The site on pseudoazurin, a copper protein from Gammaproteobacteria, poses a problem of mixed chemistry. Nonpolar proline, leucine and methionine side chains lie among charged residues and loops with exposed backbone, so a binder must cover the greasy surface while accommodating the polar groups around it.

Target sequence: MSSISLRGALLALVMASTSALAADHEVKMLNQGKDGMMTFEPAFLNVAVGDTVTFLPTDMAHNSRSVLSPADGDSWNGSMGEKVSVTLNKEGVYLYQCDPHLPLGMVGVIQVGQAGNLEDAKKHAQGMSERIAVNKERLSQYLDLIK

Starting minibinder, 91 residues: GLSKKQKKRKKKLKKKIKKQEKKYLKMVKKFIDGELSRKEFLEHFKEIVKERKELVEEYEDDKPPLGLEAAENDREAYKNVLKELEEEENQ

A model of the two together, with the target as the first chain:
Amino acid sequence: MSSISLRGALLALVMASTSALAADHEVKMLNQGKDGMMTFEPAFLNVAVGDTVTFLPTDMAHNSRSVLSPADGDSWNGSMGEKVSVTLNKEGVYLYQCDPHLPLGMVGVIQVGQAGNLEDAKKHAQGMSERIAVNKERLSQYLDLIK
Amino acid sequence: GLSKKQKKRKKKLKKKIKKQEKKYLKMVKKFIDGELSRKEFLEHFKEIVKERKELVEEYEDDKPPLGLEAAENDREAYKNVLKELEEEENQ
Repeated sequence: MSSISLRGALLALVMASTSALAADHEVKMLNQGKDGMMTFEPAFLNVAVGDTVTFLPTDMAHNSRSVLSPADGDSWNGSMGEKVSVTLNKEGVYLYQCDPHLPLGMVGVIQVGQAGNLEDAKKHAQGMSERIAVNKERLSQYLDLIK
Repeated sequence: GLSKKQKKRKKKLKKKIKKQEKKYLKMVKKFIDGELSRKEFLEHFKEIVKERKELVEEYEDDKPPLGLEAAENDREAYKNVLKELEEEENQ
């Protein structure tokens, strides 16, 4: 009697796909945080595709505006003192800032899945650094957290 | 509740803070547009920070809250900026 066919075992090999439930993440906009003055907290997030990030006007003198996204990636432009949420459906690195406080280094980084556009993000960050007068090292430090 | 005197002081403070914010935003626009060097921006910013610190200190003695929590947070942030600028200039 022949043994059971290995084709049946190979055809039963199912790539396990993990369904991650979409998560909500909060980022506080602060006059004074752990990293010093004029900060997003946390200023670096690593999130999954489909997650939502909400910027909270914990201190009212701030906004959040995306300034770099991966190709076809989401963008956002919050008004001053406004809560703003974005659901991130494209993998990559996103850079954002508080517009009036860019010169003070109020910036942040979101990684969504694989950071395929990291080199583009680093290039964009070099341009942003020309418009940062205080806390110039923040943006590169946050980008260094990307794995 | 705020007294009549305290409401008048709150309104005056709020007007002064709003004027300083306009001054700051004009400076930011000039810096972003390349009309100010980093050194020029920092000198103007140090002046704004000193003015904000003095303004908040002038009104700090009002014991009932005047709705100044944002101004106090701004003062602490700007105080830290002065410290950072002094450290940077010494390098």

The binder presents three helices to the target. Every mutation is in the binder, and each mutant is compared with the parent sequence, meaning the best design up to that point. All structures and binding changes are computed predictions rather than laboratory measurements.

## Mutant 1

L25A+F31W+E84D alters Leu25, which rests on target Pro100; Phe31, which meets target Pro103, Arg131, Ile132 and Ala133; and Glu84, which grazes target Met37 and Asn135. The predicted effect on binding is strongly detrimental. No reliable complex emerges. Tryptophan may crowd the Phe31 site, but the mutations cannot be judged separately.

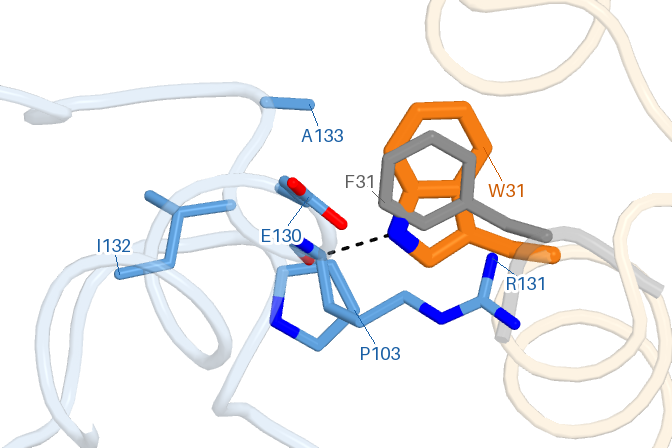
F31W, with the old side chain gray, the new one orange, and target Pro103 and Glu130 to Ala133 blue. Dashes in these pictures mark polar contacts in a single prediction; the text counts only contacts that most of the models share.

## Mutant 2

L42F enlarges a helix 2 leucine that just reaches target Ala133 and Val134. The mutation is expected to weaken the complex greatly. The binder can no longer be placed with confidence, perhaps because a rigid ring does not fit the space leucine occupies.

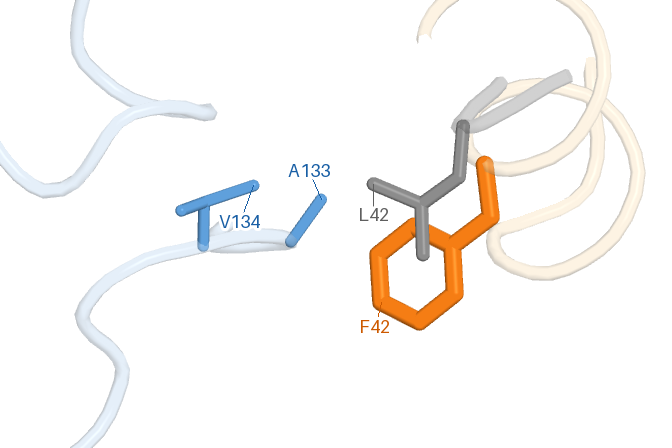
L42F beside target Ala133 and Val134.

## Mutant 3

F45N replaces a helix 2 ring lying against target Leu104. It makes predicted binding much weaker. The binding mode becomes uncertain; a small, polar amide is probably a poor partner for the target's leucine.

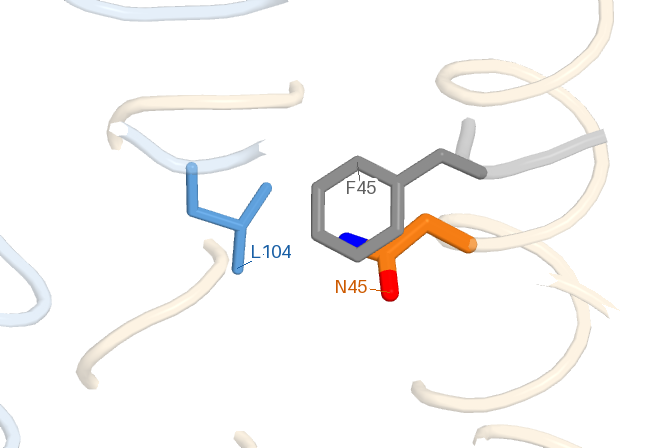
F45N beside target Leu104.

## Mutant 4

F31I+A70G+E88L changes Phe31, which spans target Pro103 and Arg131 to Ala133; Ala70, a loop residue without steady contact; and Glu88, which brushes target Ala133. The computed effect on binding is highly unfavorable. No dependable structure results. Loss of the broad aromatic face is one possible cause.

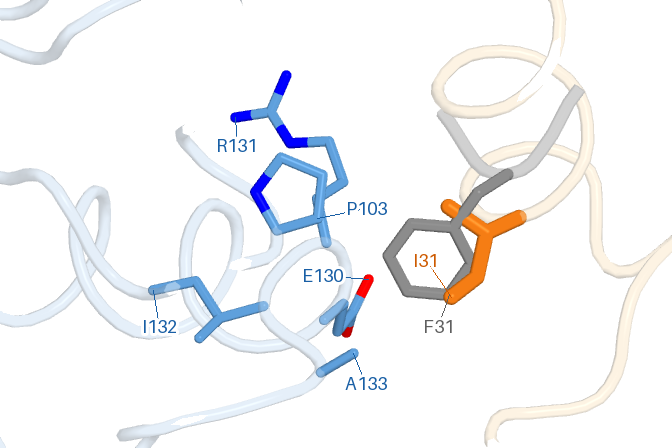
F31I with target Pro103 and Glu130 to Ala133.

## Mutant 5

V28I+I32K+Y78W alters Val28, which sits on target Pro103; Ile32, which meets target Arg131 through packing and a backbone hydrogen bond; and Tyr78, which has no regular target partner. The set is expected to weaken the complex severely. Without a trustworthy bound arrangement, the contacts cannot say why.

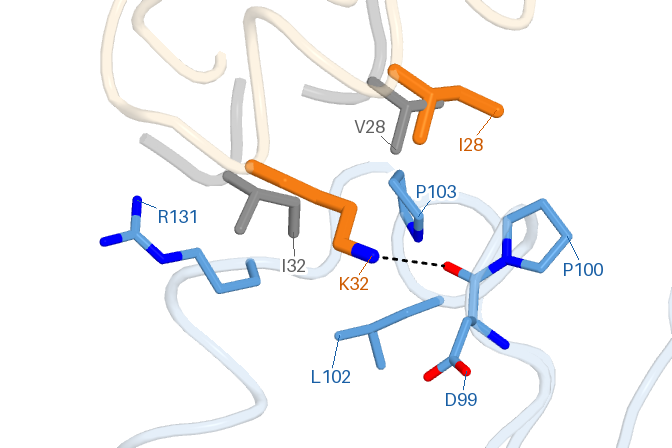
V28I+I32K with target Pro100, Leu102, Pro103 and Arg131.

## Mutant 6

I32E puts a carboxylate in place of the isoleucine against target Arg131. Predicted binding is about the same, and the parent sequence stays. Glu32 only skims target Asp99, and binder Ala77 loses contact with target Asn31. The isoleucine's contacts apparently contribute little.

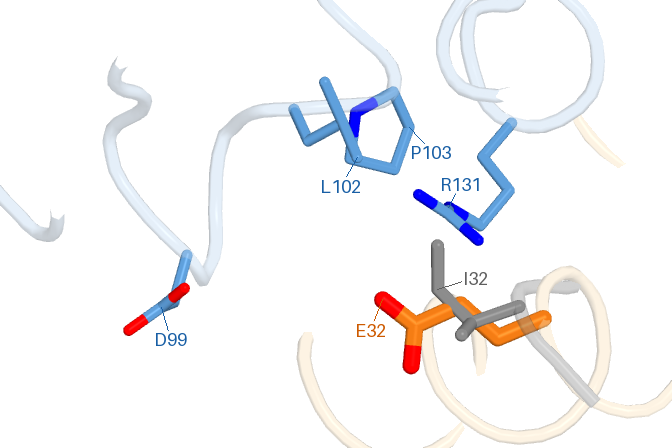
I32E with target Asp99, Leu102, Pro103 and Arg131.

## Mutant 7

L42M swaps the leucine at the edge of target Ala133 and Val134 for a longer, unbranched chain. The modelled effect on binding is detrimental. The binder's placement is unresolved, though the penalty is smaller than with phenylalanine, possibly because flexible methionine adapts better to limited space.

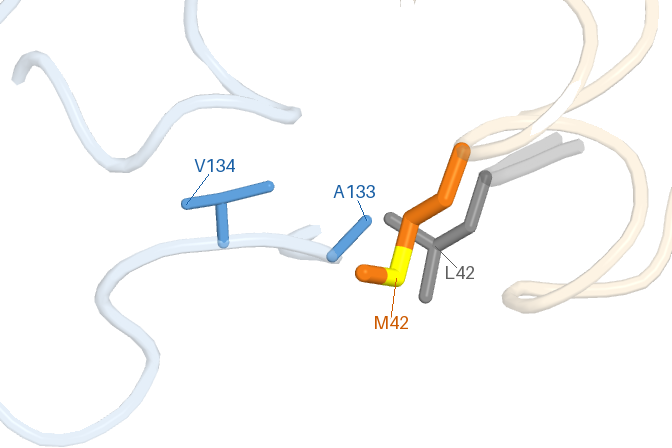
L42M beside target Ala133 and Val134.

## Mutant 8

E84N shortens and neutralizes a helix 3 glutamate that lightly touches target Met37 and Asn135. It is expected to leave the complex about as stable, and is not kept. Asn84 has no lasting contact. Binder Leu42 gains packing with target Ala133, while binder Tyr24 and Ala77 lose packing with target Pro100 and Asn31, respectively. These shifts may cancel.

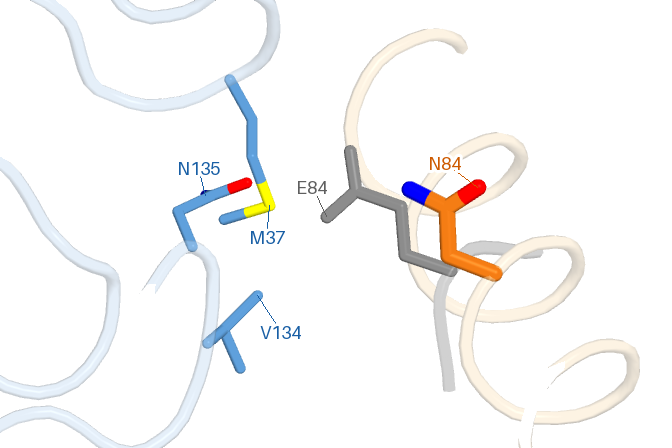
E84N with target Met37, Val134 and Asn135.

## Mutant 9

E76S+Y78W+E88W changes Glu76 and Tyr78, neither in steady contact with the target, and Glu88, which grazes target Ala133. It makes predicted binding far weaker. No clear docking remains. Two bulky tryptophans might disturb how helix 3 sits, but neither is tested alone here.

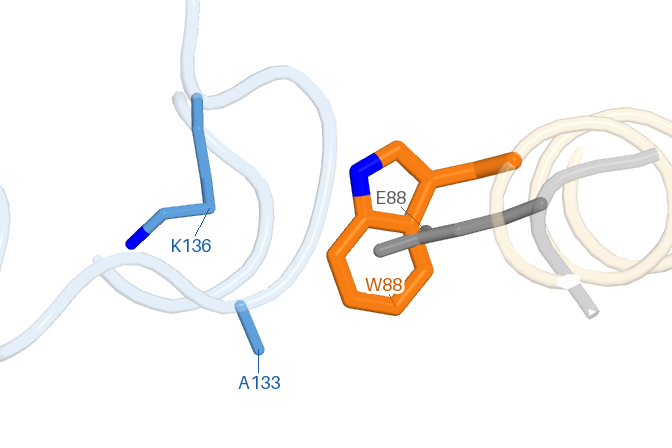
E88W laid onto the parent's pose, with target Ala133 and Lys136.

## Mutant 10

Y24F+R38K+F41V alters three interface residues. Tyr24 lies against target Pro100 and His101, Arg38 against target Ala133 and Lys136, and Phe41 against target Pro103 and Ala133. The first two also hydrogen-bond to the target backbone, at Pro100 and Ala133 respectively. The predicted effect on binding is strongly detrimental. The complex is poorly defined, plausibly because a hydroxyl, a guanidinium group and a packing ring disappear together.

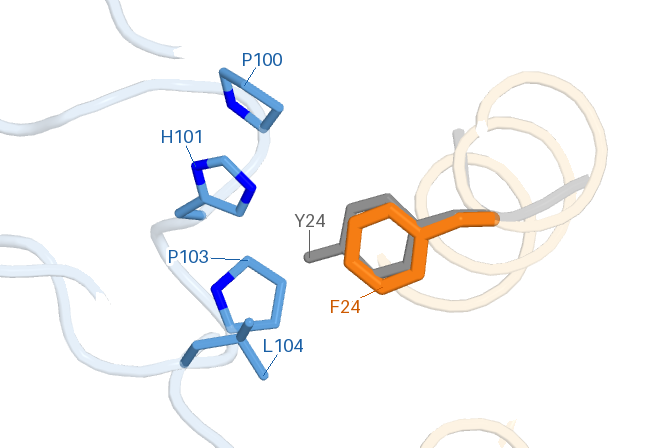
Y24F laid onto the parent's pose, with target Pro100, His101, Pro103 and Leu104.

## Mutant 11

I32F introduces a ring where isoleucine meets target Arg131. The mutation is expected to strengthen the complex, and it enters the parent sequence. Phe32 lacks the backbone hydrogen bond but covers target Leu102 and Pro103 as well as Arg131. The ring probably buries nonpolar surface that neither isoleucine nor glutamate uses.

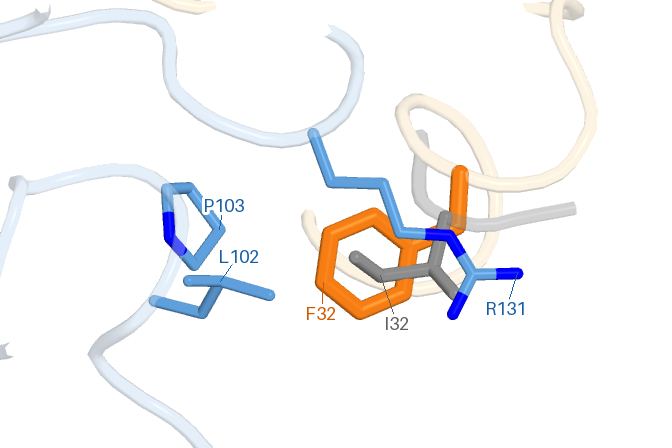
I32F with target Leu102, Pro103 and Arg131.

## Mutant 12

F45Y adds a hydroxyl to Phe45, which now touches target Met37 and Leu104. It makes computed binding weaker. Tyr45 keeps the Leu104 contact but loses Met37. As with asparagine, added polarity seems unwelcome beside these nonpolar target side chains.

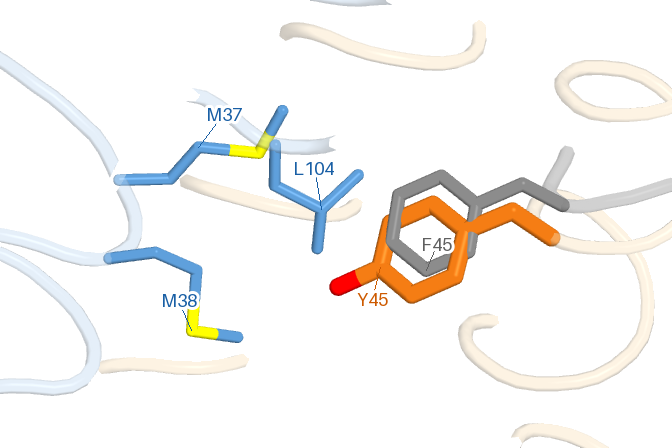
F45Y with target Met37, Met38 and Leu104.

## Mutant 13

Y24D+R38M+E84D replaces Tyr24 and Arg38, which hydrogen-bond to the target backbone at Pro100 and Ala133, and Glu84, which now lies against target Gly36 and Met37 and bonds to the latter's backbone. The predicted effect on binding is severely detrimental. No credible complex is found. All three backbone bonds are probably at risk, though their separate costs are unknown.

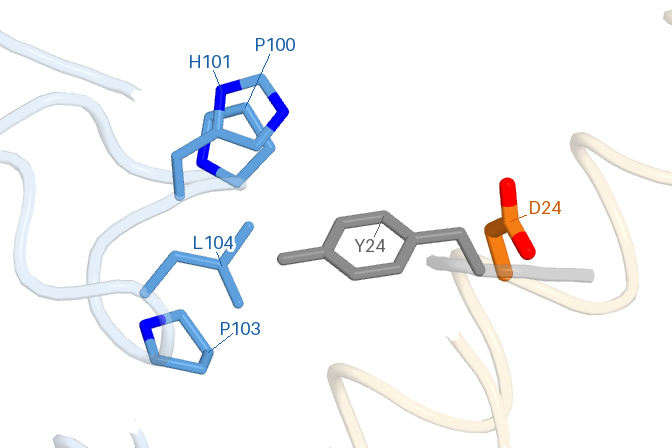
Y24D laid onto the parent's pose, with target Pro100, His101, Pro103 and Leu104.

## Mutant 14

F45Y+V81I+E89L changes Phe45, on target Met37 and Leu104; Val81, also on Met37; and Glu89, which has no steady contact. The combination is expected to strengthen the complex, and all three mutations are carried forward. Tyr45 touches target Leu104, Ile81 retains Met37, Leu89 finds no regular partner, and binder Leu42 gains packing with target Val134. Because F45Y alone is unfavorable, the gain presumably depends on its companions; the larger Ile81 may cover target Met37 more fully.

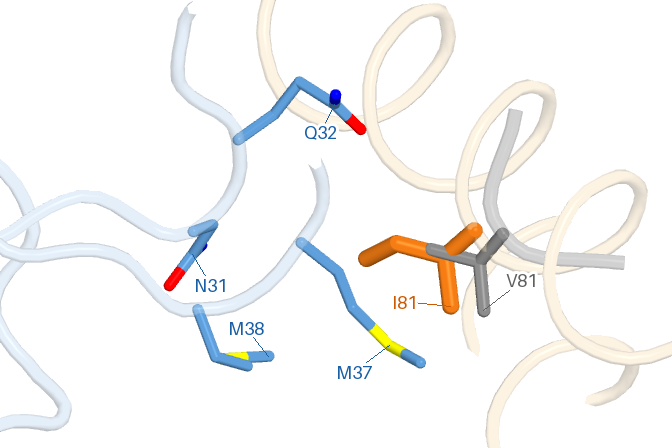
V81I with target Asn31, Gln32, Met37 and Met38.

## Mutant 15

E88W replaces a glutamate that now rests against target Val134. It makes predicted binding much weaker. The binder has no well-defined position, suggesting that this end of helix 3 cannot accommodate an indole or misses the charge.

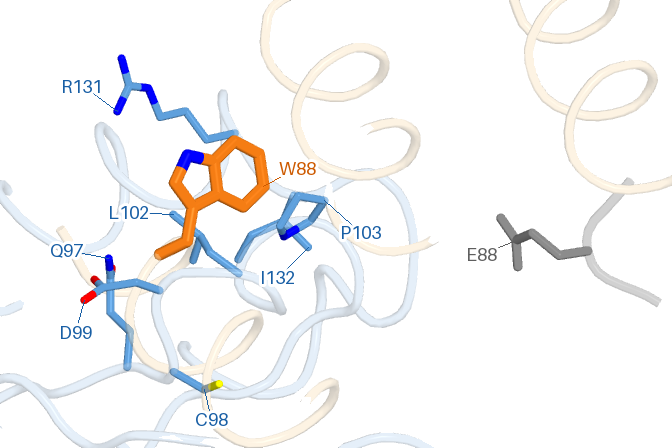
E88W laid onto the parent's pose, with target residues including Asp99, Leu102, Pro103 and Arg131.

## Mutant 16

F31L+F32I+E84K removes both rings covering target Pro103 and Arg131, along with the glutamate now hydrogen-bonded to target Asn135 and the Met37 backbone. The modelled effect on binding is strongly detrimental. On the target, Leu31 reaches only Pro103, Ile32 only Arg131, and Lys84 only Val134. Binder Leu42 and Leu85 also lose target Ala133 and Met37, respectively. Thinner packing and lost hydrogen bonds likely both contribute.

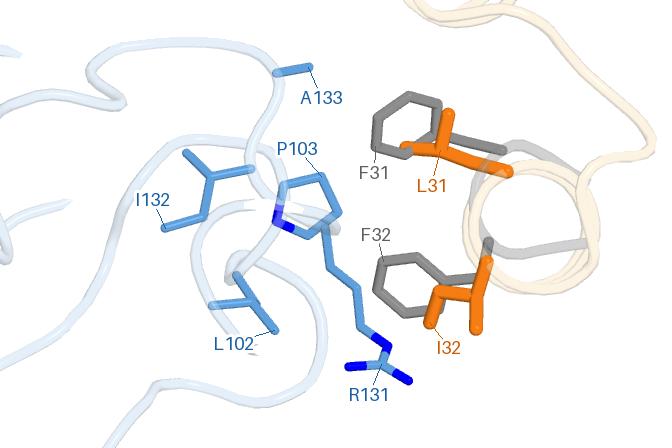
F31L+F32I with target Leu102, Pro103 and Arg131 to Ala133.

## Mutant 17

F31D+F32T+R38A replaces the same two rings over target Pro103 and Arg131, plus the arginine bonded to the target backbone at Ala133. It is expected to weaken the complex greatly. No binding mode stands out, consistent with small, polar residues covering this patch poorly and alanine offering no side-chain hydrogen bond.

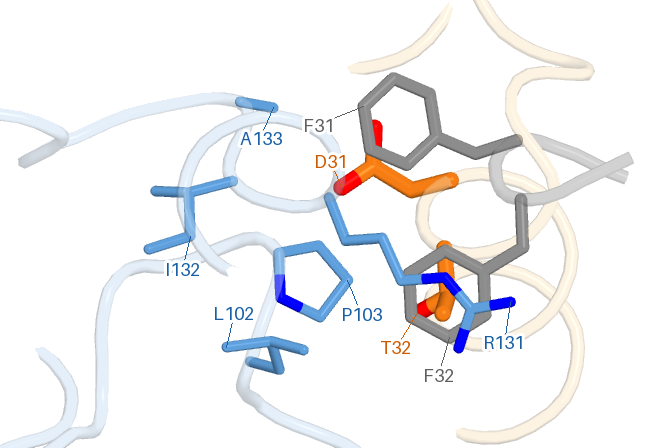
F31D+F32T laid onto the parent's pose, with target Leu102, Pro103 and Arg131 to Ala133.

## Mutant 18

E60K+N73R+N80K alters Glu60 and Asn73, both without steady target contact, and Asn80, which leans on target Gln32. It makes predicted binding stronger, and all three mutations join the parent sequence. Arg73 forms a salt bridge with target Asp59 and a hydrogen bond to the target backbone at Thr58. Lys80 stays on target Gln32, to which binder Glu84 gains a hydrogen bond, while Lys60 remains unengaged. The new charge pair is a plausible explanation, although no mutant isolates it.

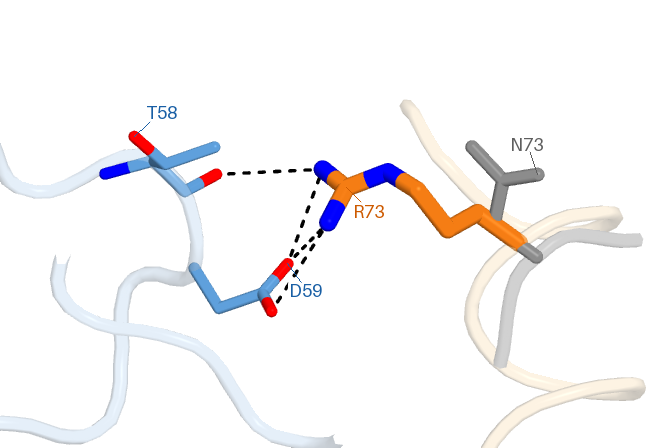
N73R with target Thr58 and Asp59.

## Mutant 19

L42Y replaces the leucine now seated against target Ala133 and Val134. The predicted effect on binding is strongly detrimental. The complex cannot be modelled reliably. Together with phenylalanine and methionine, tyrosine suggests that this position depends on leucine's compact, branched shape.

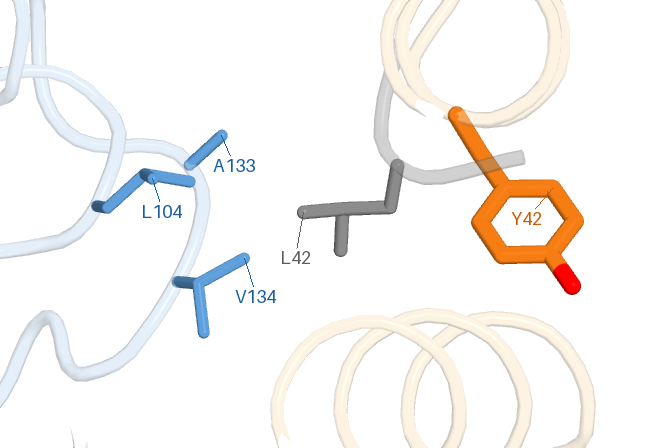
L42Y with target Leu104, Ala133 and Val134.

## The resulting design

The best design is mutant 18, which carries I32F+F45Y+E60K+N73R+N80K+V81I+E89L relative to the start. Its predicted binding is far better than the starting design's, and its interface is modelled with confidence.

Final sequence: GLSKKQKKRKKKLKKKIKKQEKKYLKMVKKFFDGELSRKEFLEHYKEIVKERKELVEEYKDDKPPLGLEAAERDREAYKKILKELEEELNQ

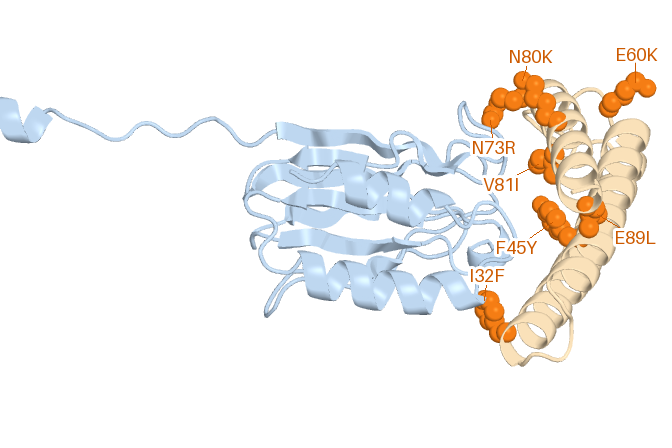
The final complex, with the target pale blue, the binder pale orange and side chains that differ from the start as orange spheres.

## What the target asks of a binder

The predictions favor broad nonpolar coverage of the target from Pro100 to Leu104 and from Arg131 to Val134. Binder Tyr24, Phe31, Phe32 and Phe41 supply rings, supported by aliphatic Leu25, Val28 and Leu42. Single mutations give the clearest preferences: phenylalanine at binder position 32, leucine at 42 and a ring at 45, where phenylalanine outperforms tyrosine in the direct comparison. Binder Ile81 and Leu85 add aliphatic cover for target Met37.

Around this core, the favored design uses long polar side chains to reach the target backbone: binder Tyr24 to Pro100, Arg38 to Ala133, Arg73 to Thr58 and Glu84 to Met37. A positive charge appears to suit target Asp59, which also lies close to the like charge of binder Asp74. These polar preferences rest on modelled contacts and combined mutations, so they are less certain.

The predictions argue against aromatic residues or methionine at binder position 42, a small polar residue at 45, tryptophan at 88, and combinations that strip away the helix 1 rings or the hydrogen bonds to the target backbone.